# Antibody Fv mutants against a fungal cytochrome b5 heme-binding domain-containing protein

The target is a cytochrome b5 heme-binding domain-containing protein from fungi; the sequence may be one domain of it.

Target sequence: MVPPTTTKPPPKPSAKRGKVMLAPGHGPLDWANLKKSGQDLRGVDTLLRVTPSMLKEHRTRDDAWSAFNGKVYNVTSYLPYHPGGEKELMRVAGRDGSKLFALTHAWVNLDYMLDACLIGFLVPEP

Starting antibody, heavy and light variable domains: VH: EVQLEQSGAELMKPGASVKISCKATGYISKFYYIEWIKQRPGHSLEWIGEIYIRLGLKYYNEKVKGKVTFTADASSNTAYMQLSSLTSEDSAVYYCARGRRRTKYWGQGTTLTVSS VL: DIELTQSPATLSVTPGDSVSLSCRASQSDDIFLHWYQQKSHESPRLLIKYTSILASGIPSRFSGSGSGTDFTLSINSVETEDFGVYFCQQVSRSSVTFGGGTKLDIK

Here is the predicted structure of the unmutated complex.
């Protein structure tokens, strides 16, 4: 059972999600255009079986992978387009971000957003 | 930029074991892997499995469990596939392959003939 | 395993014809589809990955499309070097499989 939220509304002046001031040319249409451009956003030729140890090796701004609901994505190219900003997404770089993402992005359709970035499936350590 | 060189053709008796090699040269990342594909004459391609050489991860097609063993020598960038208890069904060309960026590199193939 | 059914088994055409090759998957659950060309006595060659992305060095007369269970490789204006066998491949969480192939023959 999820604990009840607080009985108080959040403070109004800070209700908007962080400062989501993306660089020009990084809006939702720009991301959609990039996905359909044919540019290789994955960096792999086949889908990989990715362990948590492999995932940890991809935790830098220039080489960022994350896992959501059992699927692994190369989020590197998406970072500049993320509505919550690069810093928020980098919190799950190199790790399974499913729990944190669900708490902060419950309405985001990951299959649509990151479809062109899928690189594999998260598997247990052997 | 990547080249894969496989060992030469093999003629074997039923019941024997054989080990096929695949040496990679050129660009080698720490997550490089080699996959193995079988093609019997007049048949399609069959994925055998893959090995992530530095991580020691091995994944086999369920259909070849017990038949195939992958090993590797990381110092020489060479992957090996051993086939045991050979039968005529093992007669095929065996390829190693590795994807890189927007293409896939294939070895030249190793023909295995199993005949009594 | 997810089965891939390719049709037709053989297609005879004249250079200059445009053709479409079909690959149907037995299931649609998060499959990712690639296309390969294999000429006689050669290793396979990657043409298309992820349904529609052209591999490096592949001519633009090749294109791929499809979704769900139905996928198509198209060749606009077949050239003499295009004759050979074409395979589709799927990658999913559960398996990696190839179709049976379509042989593209000169008429």
């Amino acid at each position: 059972m999820v604990p009840p939220t607080t009985t108080k509304p959040p403070p109004k002046p800070s209700a908007k999600r962080g400062k989501v001031m993306l660089a020009p040319g990084h809006g939702p249409l720009d991301w959609a255009n990039l996905k359909k451009s044919g540019q290789d956003l994955r960096g792999v030729d086949t889908l990989l079986r990715v362990t948590p140890s492999m995932l940890k090796e991809h935790r830098t701004r220039d080489d960022a992978w994350s896992a959501f609901n059992g699927k692994v994505y190369n989020v590197t190219s998406y970072l500049p387009y993320h509505p919550g900003g690069e810093k928020e997404l980098m919190r799950v770089a190199g790790r399974d971000g499913s729990k944190l993402f669900a708490l902060t992005h419950a309405w985001v359709n990951l299959d649509y957003m990151l479809d062109a970035c899928l690189i594999g499936f998260l598997v247990p350590e052997p | 930029e990547v080249q894969l060189e496989q060992s030469g053709a093999e003629l074997m008796k039923p019941g024997a074991s054989v080990k096929i090699s695949c040496k990679a040269t050129g660009y080698i990342s720490k997550f490089y892997y080699i996959e193995w594909i079988k093609q019997r004459p007049g048949h399609s391609l069959e994925w055998i499995g893959e090995i992530y050489i530095r991580l020691g991860l091995k994944y086999y097609n369920e259909k070849v469990k017990g038949k195939v063993t992958f090993t590797a020598d990381a110092s020489s960038n060479t992957a090996y596939m051993q086939l045991s208890s050979l039968t005529s069904e093992d007669s095929a060309v065996y390829y190693c392959a590795r994807g890189r960026r927007r293409t896939k590199y294939w070895g030249q193939g190793t023909t295995l003939t199993v005949s009594s | 395993d997810i089965e891939l059914t390719q049709s037709p088994a053989t297609l005879s055409v004249t250079p200059g014809d445009s053709v479409s090759l079909s690959c149907r998957a037995s299931q649609s659950d998060d499959i990712f589809l690639h296309w390969y060309q294999q000429k006689s006595h050669e290793s396979p060659r990657l043409l298309i990955k992820y349904t529609s992305i052209l591999a490096s060095g592949i001519p633009s007369r090749f294109s791929g499309s499809g979704s769900g269970t139905d996928f198509t490789l198209s060749i606009n204006s077949v050239e003499t070097e295009d004759f050979g066998v074409y395979f589709c491949q799927q990658v999913s969480r559960s398996s990696v499989t190839f179709g049976g192939g379509t042989k593209l023959d000169i008429k």

Structures and binding outcomes alike were computed from predicted complexes, not measured. Numbering is sequential along each chain.

## Heavy-chain L57F

Heavy-chain Leu57, in CDR-H2, packed on target Thr51, Met54 and Pro126. The replacement put an aromatic ring in place of the branched aliphatic side chain. L57F was predicted to weaken binding to the target, so the starting antibody stayed the parent. Phe57 could not be placed with confidence, and the contacts do not explain the loss.

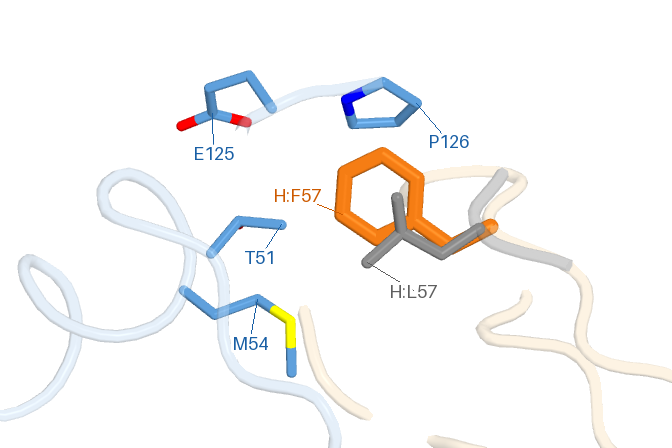
Heavy-chain L57F with target Thr51, Met54, Glu125 and Pro126; the old side chain is gray, the new one orange and the target's residues blue. Throughout, dashed lines are the polar contacts of just the one model drawn; the text counts only contacts that most of the models share.

## Heavy-chain K104D

Heavy-chain Lys104, in CDR-H3, made no lasting contact with the target, although Asp45 and Thr46 lay nearby. The replacement reversed its charge. With K104D, the complex was predicted to form less readily, and the parent was kept. The position of Asp104 was uncertain. A likely reason is that a negative charge was poorly suited to the neighborhood of target Asp45, which is also negative.

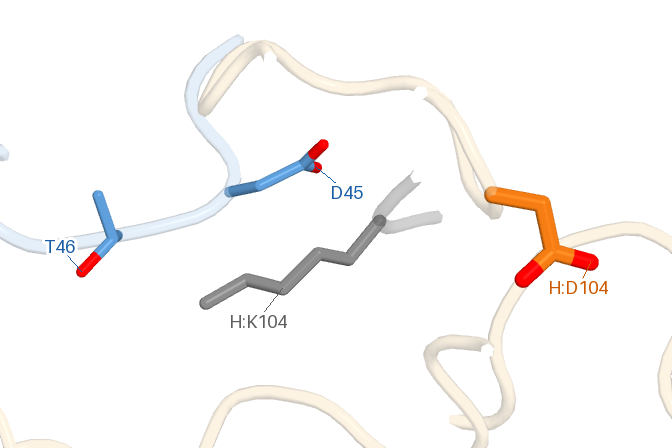
Heavy-chain K104D with target Asp45 and Thr46.

## Light-chain R93A

Light-chain Arg93, in CDR-L3, made a backbone hydrogen bond to target Arg49 and packed on target Phe121. The replacement cut the long, charged side chain back to a methyl group. For the R93A mutant, target binding was predicted to be enhanced, and it became the new parent. Ala93 still packed on Phe121, though the backbone bond was no longer seen. Removing a positive charge close to target Arg49 probably eased a repulsion.

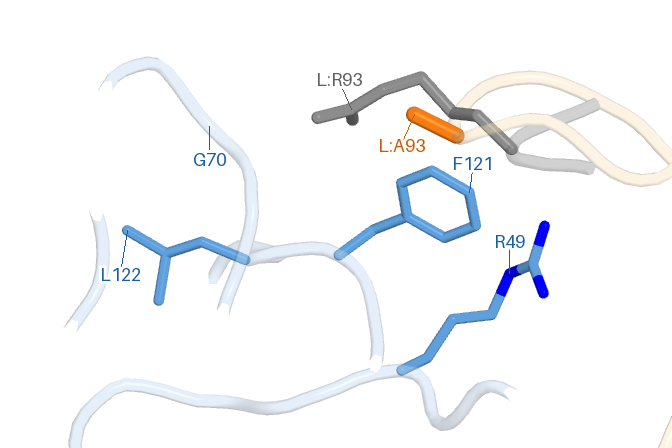
Light-chain R93A with target Arg49, Gly70, Phe121 and Leu122.

## Heavy-chain F31Y

Heavy-chain Phe31, in CDR-H1, packed on target Leu48, Met54, His58 and Trp65. The replacement kept the aromatic ring and added a hydroxyl group. The predicted affinity of the F31Y variant showed a large gain, and this mutant became the parent. Tyr31 kept all four packing contacts and formed a hydrogen bond with His58. That added polar contact, made without giving up the ring, is the likeliest reason. Nearby, heavy-chain Tyr33 also gained a hydrogen bond to the backbone of target Leu47.

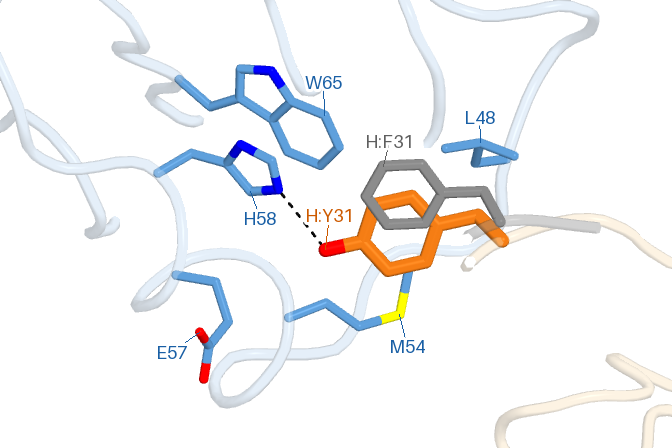
Heavy-chain F31Y with target Leu48, Met54, Glu57, His58 and Trp65.

## Heavy-chain Y33F + light-chain A93G

Heavy-chain Tyr33, in CDR-H1, packed on target Thr46 and Leu48, and its side chain hydrogen-bonded to the backbone of Leu47. Light-chain Ala93 packed on target Phe121. Together, Y33F + A93G were predicted to leave binding about unchanged, and the parent stayed in place. Phe33 kept its packing but, having no hydroxyl, lost the hydrogen bond. Gly93 lost its packing on Phe121, while its backbone bonded to Arg49. The Tyr33 hydrogen bond may therefore have been worth little, but the paired change could have masked a cost.

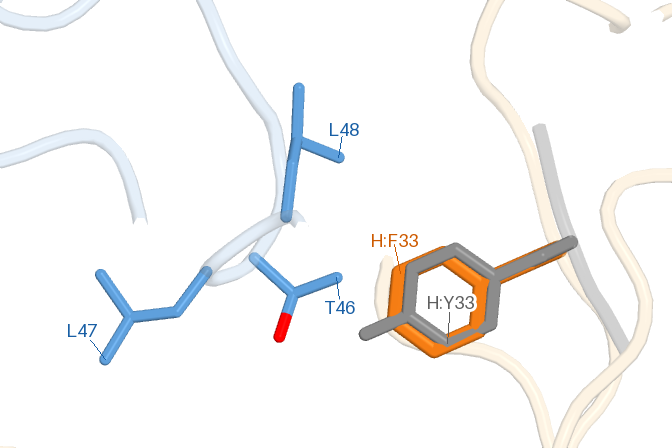
Heavy-chain Y33F with target Thr46, Leu47 and Leu48.

## Light-chain S92T

Light-chain Ser92, in CDR-L3, hydrogen-bonded to target Arg49 through its backbone. The replacement added one methyl group and kept the hydroxyl. With S92T, the complex was predicted to form about as readily, and the parent was not replaced. Thr92 made the same backbone bond, which probably explains the result, since that contact does not depend on the side chain.

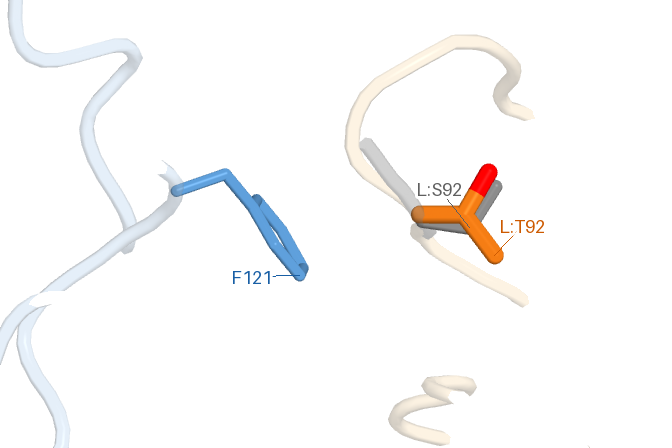
Light-chain S92T with target Phe121.

## Heavy-chain Y31V + heavy-chain R101Y

Heavy-chain Tyr31 packed on target Leu48, Met54, His58 and Trp65 and hydrogen-bonded to His58. Heavy-chain Arg101, in CDR-H3, formed a salt bridge with target Asp40 and a backbone-to-backbone hydrogen bond with Asp45. For the Y31V + R101Y mutant, target binding was predicted to be greatly diminished, and the parent was retained. Val31 kept only Leu48 and Trp65. Tyr101 packed on Asp40 and bonded to the backbone of Gly38, but the salt bridge was gone. Loss of the aromatic ring and loss of the positive charge are both plausible causes, and this mutant cannot separate them.

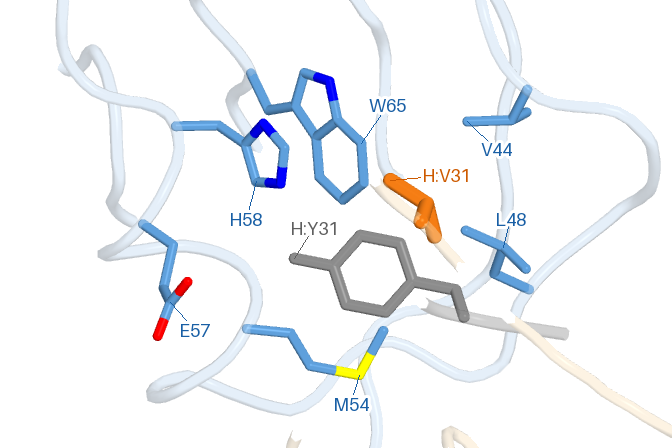
Heavy-chain Y31V with target Val44, Leu48, Met54, Glu57, His58 and Trp65.

## Light-chain D30E

Light-chain Asp30, in CDR-L1, formed a salt bridge with target Lys71. The replacement kept the negative charge on a side chain one carbon longer. The predicted affinity of the D30E variant was at parity with the parent, which was kept. Glu30 packed on Lys71, though the salt bridge itself was no longer modelled. Keeping an acid beside the lysine probably preserved most of the attraction.

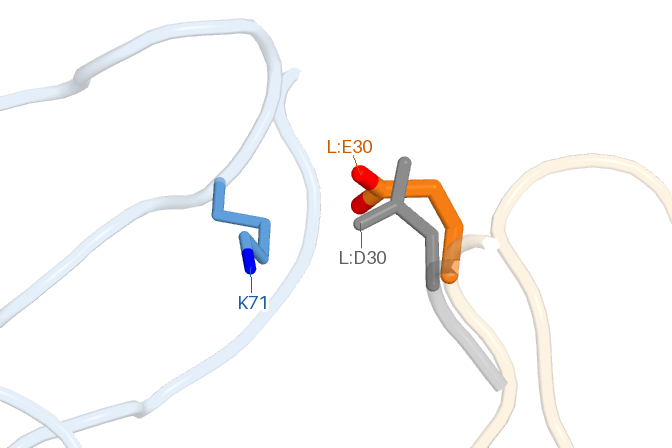
Light-chain D30E with target Lys71.

## Heavy-chain Y33R + heavy-chain Y52R

Heavy-chain Tyr33 packed on target Thr46 and Leu48 and bonded to the backbone of Leu47. Heavy-chain Tyr52, in CDR-H2, hydrogen-bonded through its side chain to the backbone of target Arg49. Together, Y33R + Y52R were predicted to weaken binding severely, so the parent did not change. Neither arginine could be placed with confidence. Adding positive charge near target Arg49 is a likely problem, but the two replacements came together and their shares are unknown.

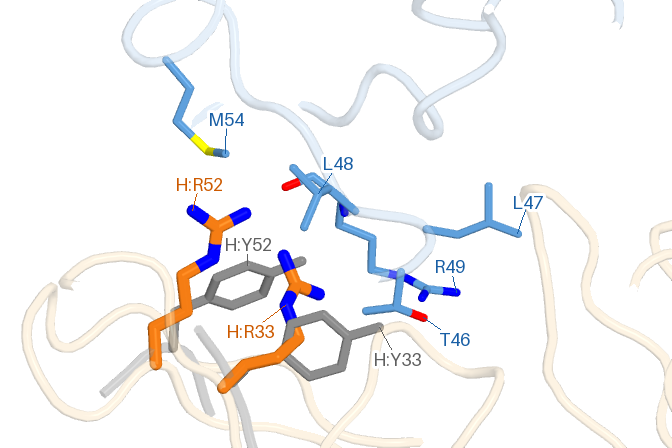
Heavy-chain Y33R and Y52R, laid onto the earlier design's pose, with target Thr46, Leu47, Leu48, Arg49 and Met54.

## Heavy-chain Y31L

Heavy-chain Tyr31 was replaced again, this time alone. It still packed on target Leu48, Met54, His58 and Trp65 and hydrogen-bonded to His58. With Y31L, the complex was predicted to form far less readily, and the parent was retained. The modelled pose shifted, Leu31 held no steady contact with the target, and the salt bridges from heavy-chain Arg98 and Arg100 to Asp45 disappeared. Leucine has neither the ring nor the hydroxyl of tyrosine, which probably cost the antibody its hold here.

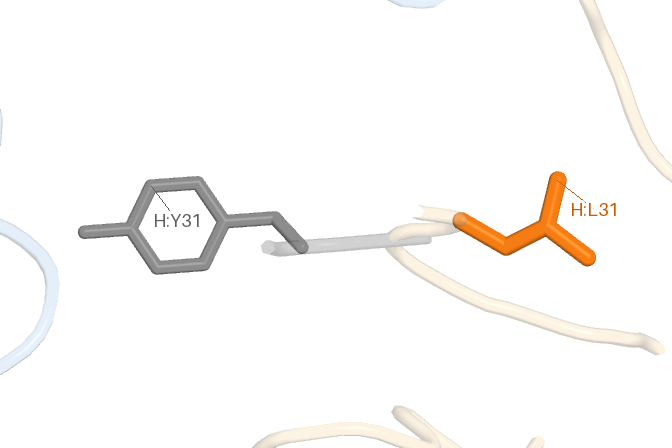
Heavy-chain Y31L, with the old binder laid onto the new pose; no target residue is close enough to be drawn.

## Heavy-chain Y33V + light-chain V91I

Heavy-chain Tyr33 packed on target Thr46 and Leu48 and bonded to the backbone of Leu47. Light-chain Val91, in CDR-L3, made only slight contact with target Leu47 and Phe121. For the Y33V + V91I mutant, target binding was predicted to be enhanced, and it became the new parent. Val33 kept only the packing on Thr46, while Ile91 packed on Leu47 and heavy-chain Tyr52 now packed on Leu48. The larger aliphatic side chain at light-chain 91 may have helped by covering more of Leu47, but the gain belongs to the pair.

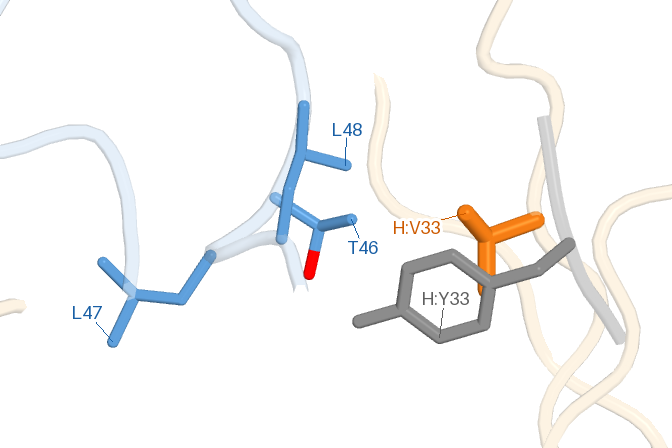
Heavy-chain Y33V with target Thr46, Leu47 and Leu48.

## Light-chain I31Y

Light-chain Ile31, in CDR-L1, had no steady contact with the target. The replacement introduced a larger, aromatic side chain. The predicted affinity of the I31Y variant was at parity, and the parent stayed. Tyr31 found no steady contact either, so the position probably sits too far from the target to matter much.

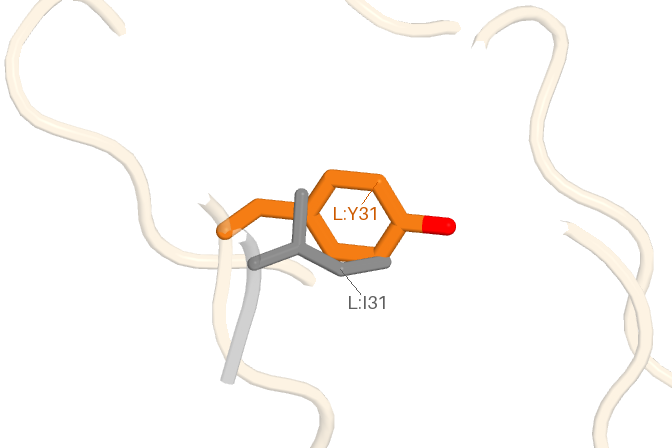
Light-chain I31Y; no target residue is close enough to be drawn.

## Heavy-chain L57Y + light-chain S95G

Heavy-chain Leu57 now packed on target Pro126 alone, and light-chain Ser95, in CDR-L3, only grazed Arg49. Together, L57Y + S95G were predicted to leave binding about unchanged, and the parent was kept. Tyr57 packed on Thr51, Met54 and Pro126 and hydrogen-bonded to Thr51, while Gly95 still only grazed Arg49. Why the added contacts brought no predicted gain is not clear from the model.

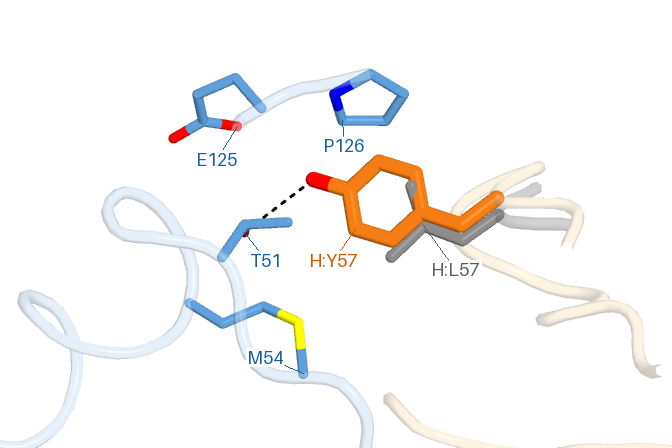
Heavy-chain L57Y with target Thr51, Met54, Glu125 and Pro126.

## Light-chain S92T, in the Y33V + V91I parent

Light-chain Ser92 again bonded to target Arg49 through its backbone. With S92T in this newer parent, the complex was predicted to form about as readily as before, and the parent was unchanged. Thr92 kept the backbone bond, and the extra methyl group again seemed to make little difference.

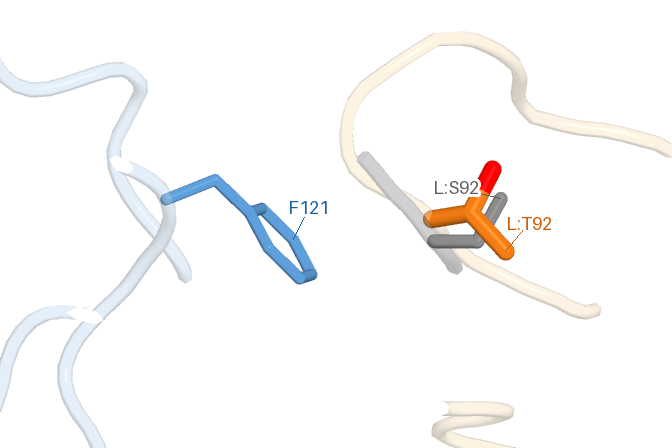
Light-chain S92T in the newer parent, with target Phe121.

## Light-chain S95G

Light-chain Ser95 was replaced on its own, starting from the same slight contact with target Arg49. For the S95G mutant, target binding was predicted to be preserved, and the parent was kept. Gly95 touched Arg49 just as lightly. The serine side chain probably contributed little.

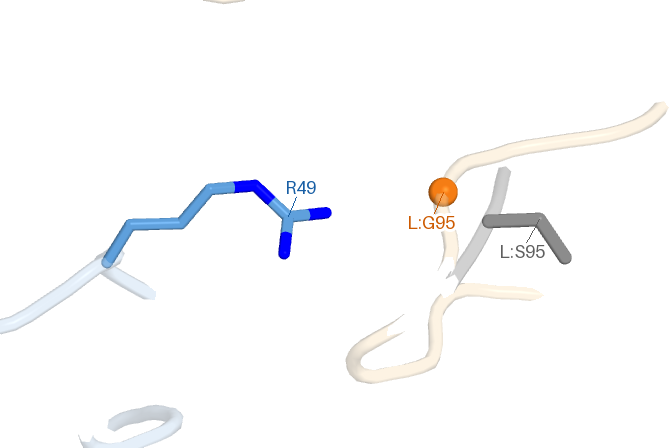
Light-chain S95G with target Arg49.

## The best design

The best design was the Y33V + V91I mutant, which also carried light-chain R93A and heavy-chain F31Y. It was predicted to bind far better than the starting antibody.

Final sequence: VH: EVQLEQSGAELMKPGASVKISCKATGYISKYYVIEWIKQRPGHSLEWIGEIYIRLGLKYYNEKVKGKVTFTADASSNTAYMQLSSLTSEDSAVYYCARGRRRTKYWGQGTTLTVSS VL: DIELTQSPATLSVTPGDSVSLSCRASQSDDIFLHWYQQKSHESPRLLIKYTSILASGIPSRFSGSGSGTDFTLSINSVETEDFGVYFCQQISASSVTFGGGTKLDIK

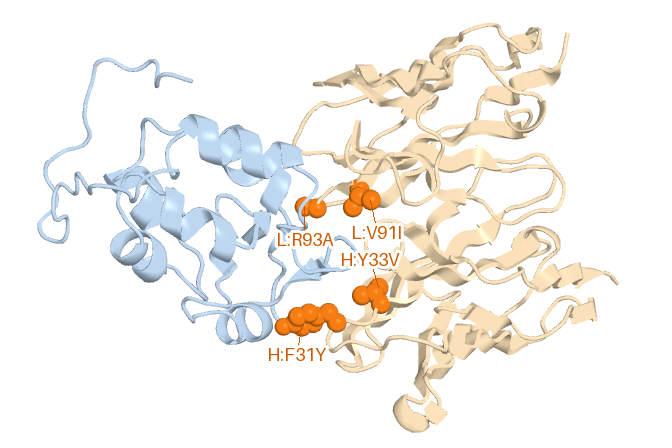
The whole final complex, with the target pale blue, the binder pale orange and the side chains that differ from the start shown as orange spheres.

## What this target wants from a binder

The predictions favor a tyrosine at heavy-chain 31, where a ring can pack among Leu48, Met54, His58 and Trp65 and a hydroxyl can reach His58. Phenylalanine was predicted to be much weaker, and leucine alone was a large loss; valine also fared badly, but alongside R101Y.

Heavy-chain 33 appeared more tolerant. Phenylalanine and valine were both acceptable in pairs, whereas arginine there and at 52 together was not. Keeping Tyr52, which contacts Leu48 and the backbone of Arg49, is the safer choice. At heavy-chain 57, leucine is favored over phenylalanine, and tyrosine offered no clear advantage.

Charge should complement the target. Positive residues in CDR-H3 suit Asp45, and an acid at heavy-chain 104 is best avoided. An acid at light-chain 30 suits Lys71. Light-chain 93, near Arg49, favors a small, uncharged residue over arginine.

An aliphatic side chain at light-chain 91 fits against Leu47, with isoleucine favored only as part of a pair. Light-chain Phe32 and Tyr50 also cover Leu47 in the model, but were never varied. Light-chain 31, 92 and 95 tolerated the replacements tried, so they offer little leverage on predicted binding.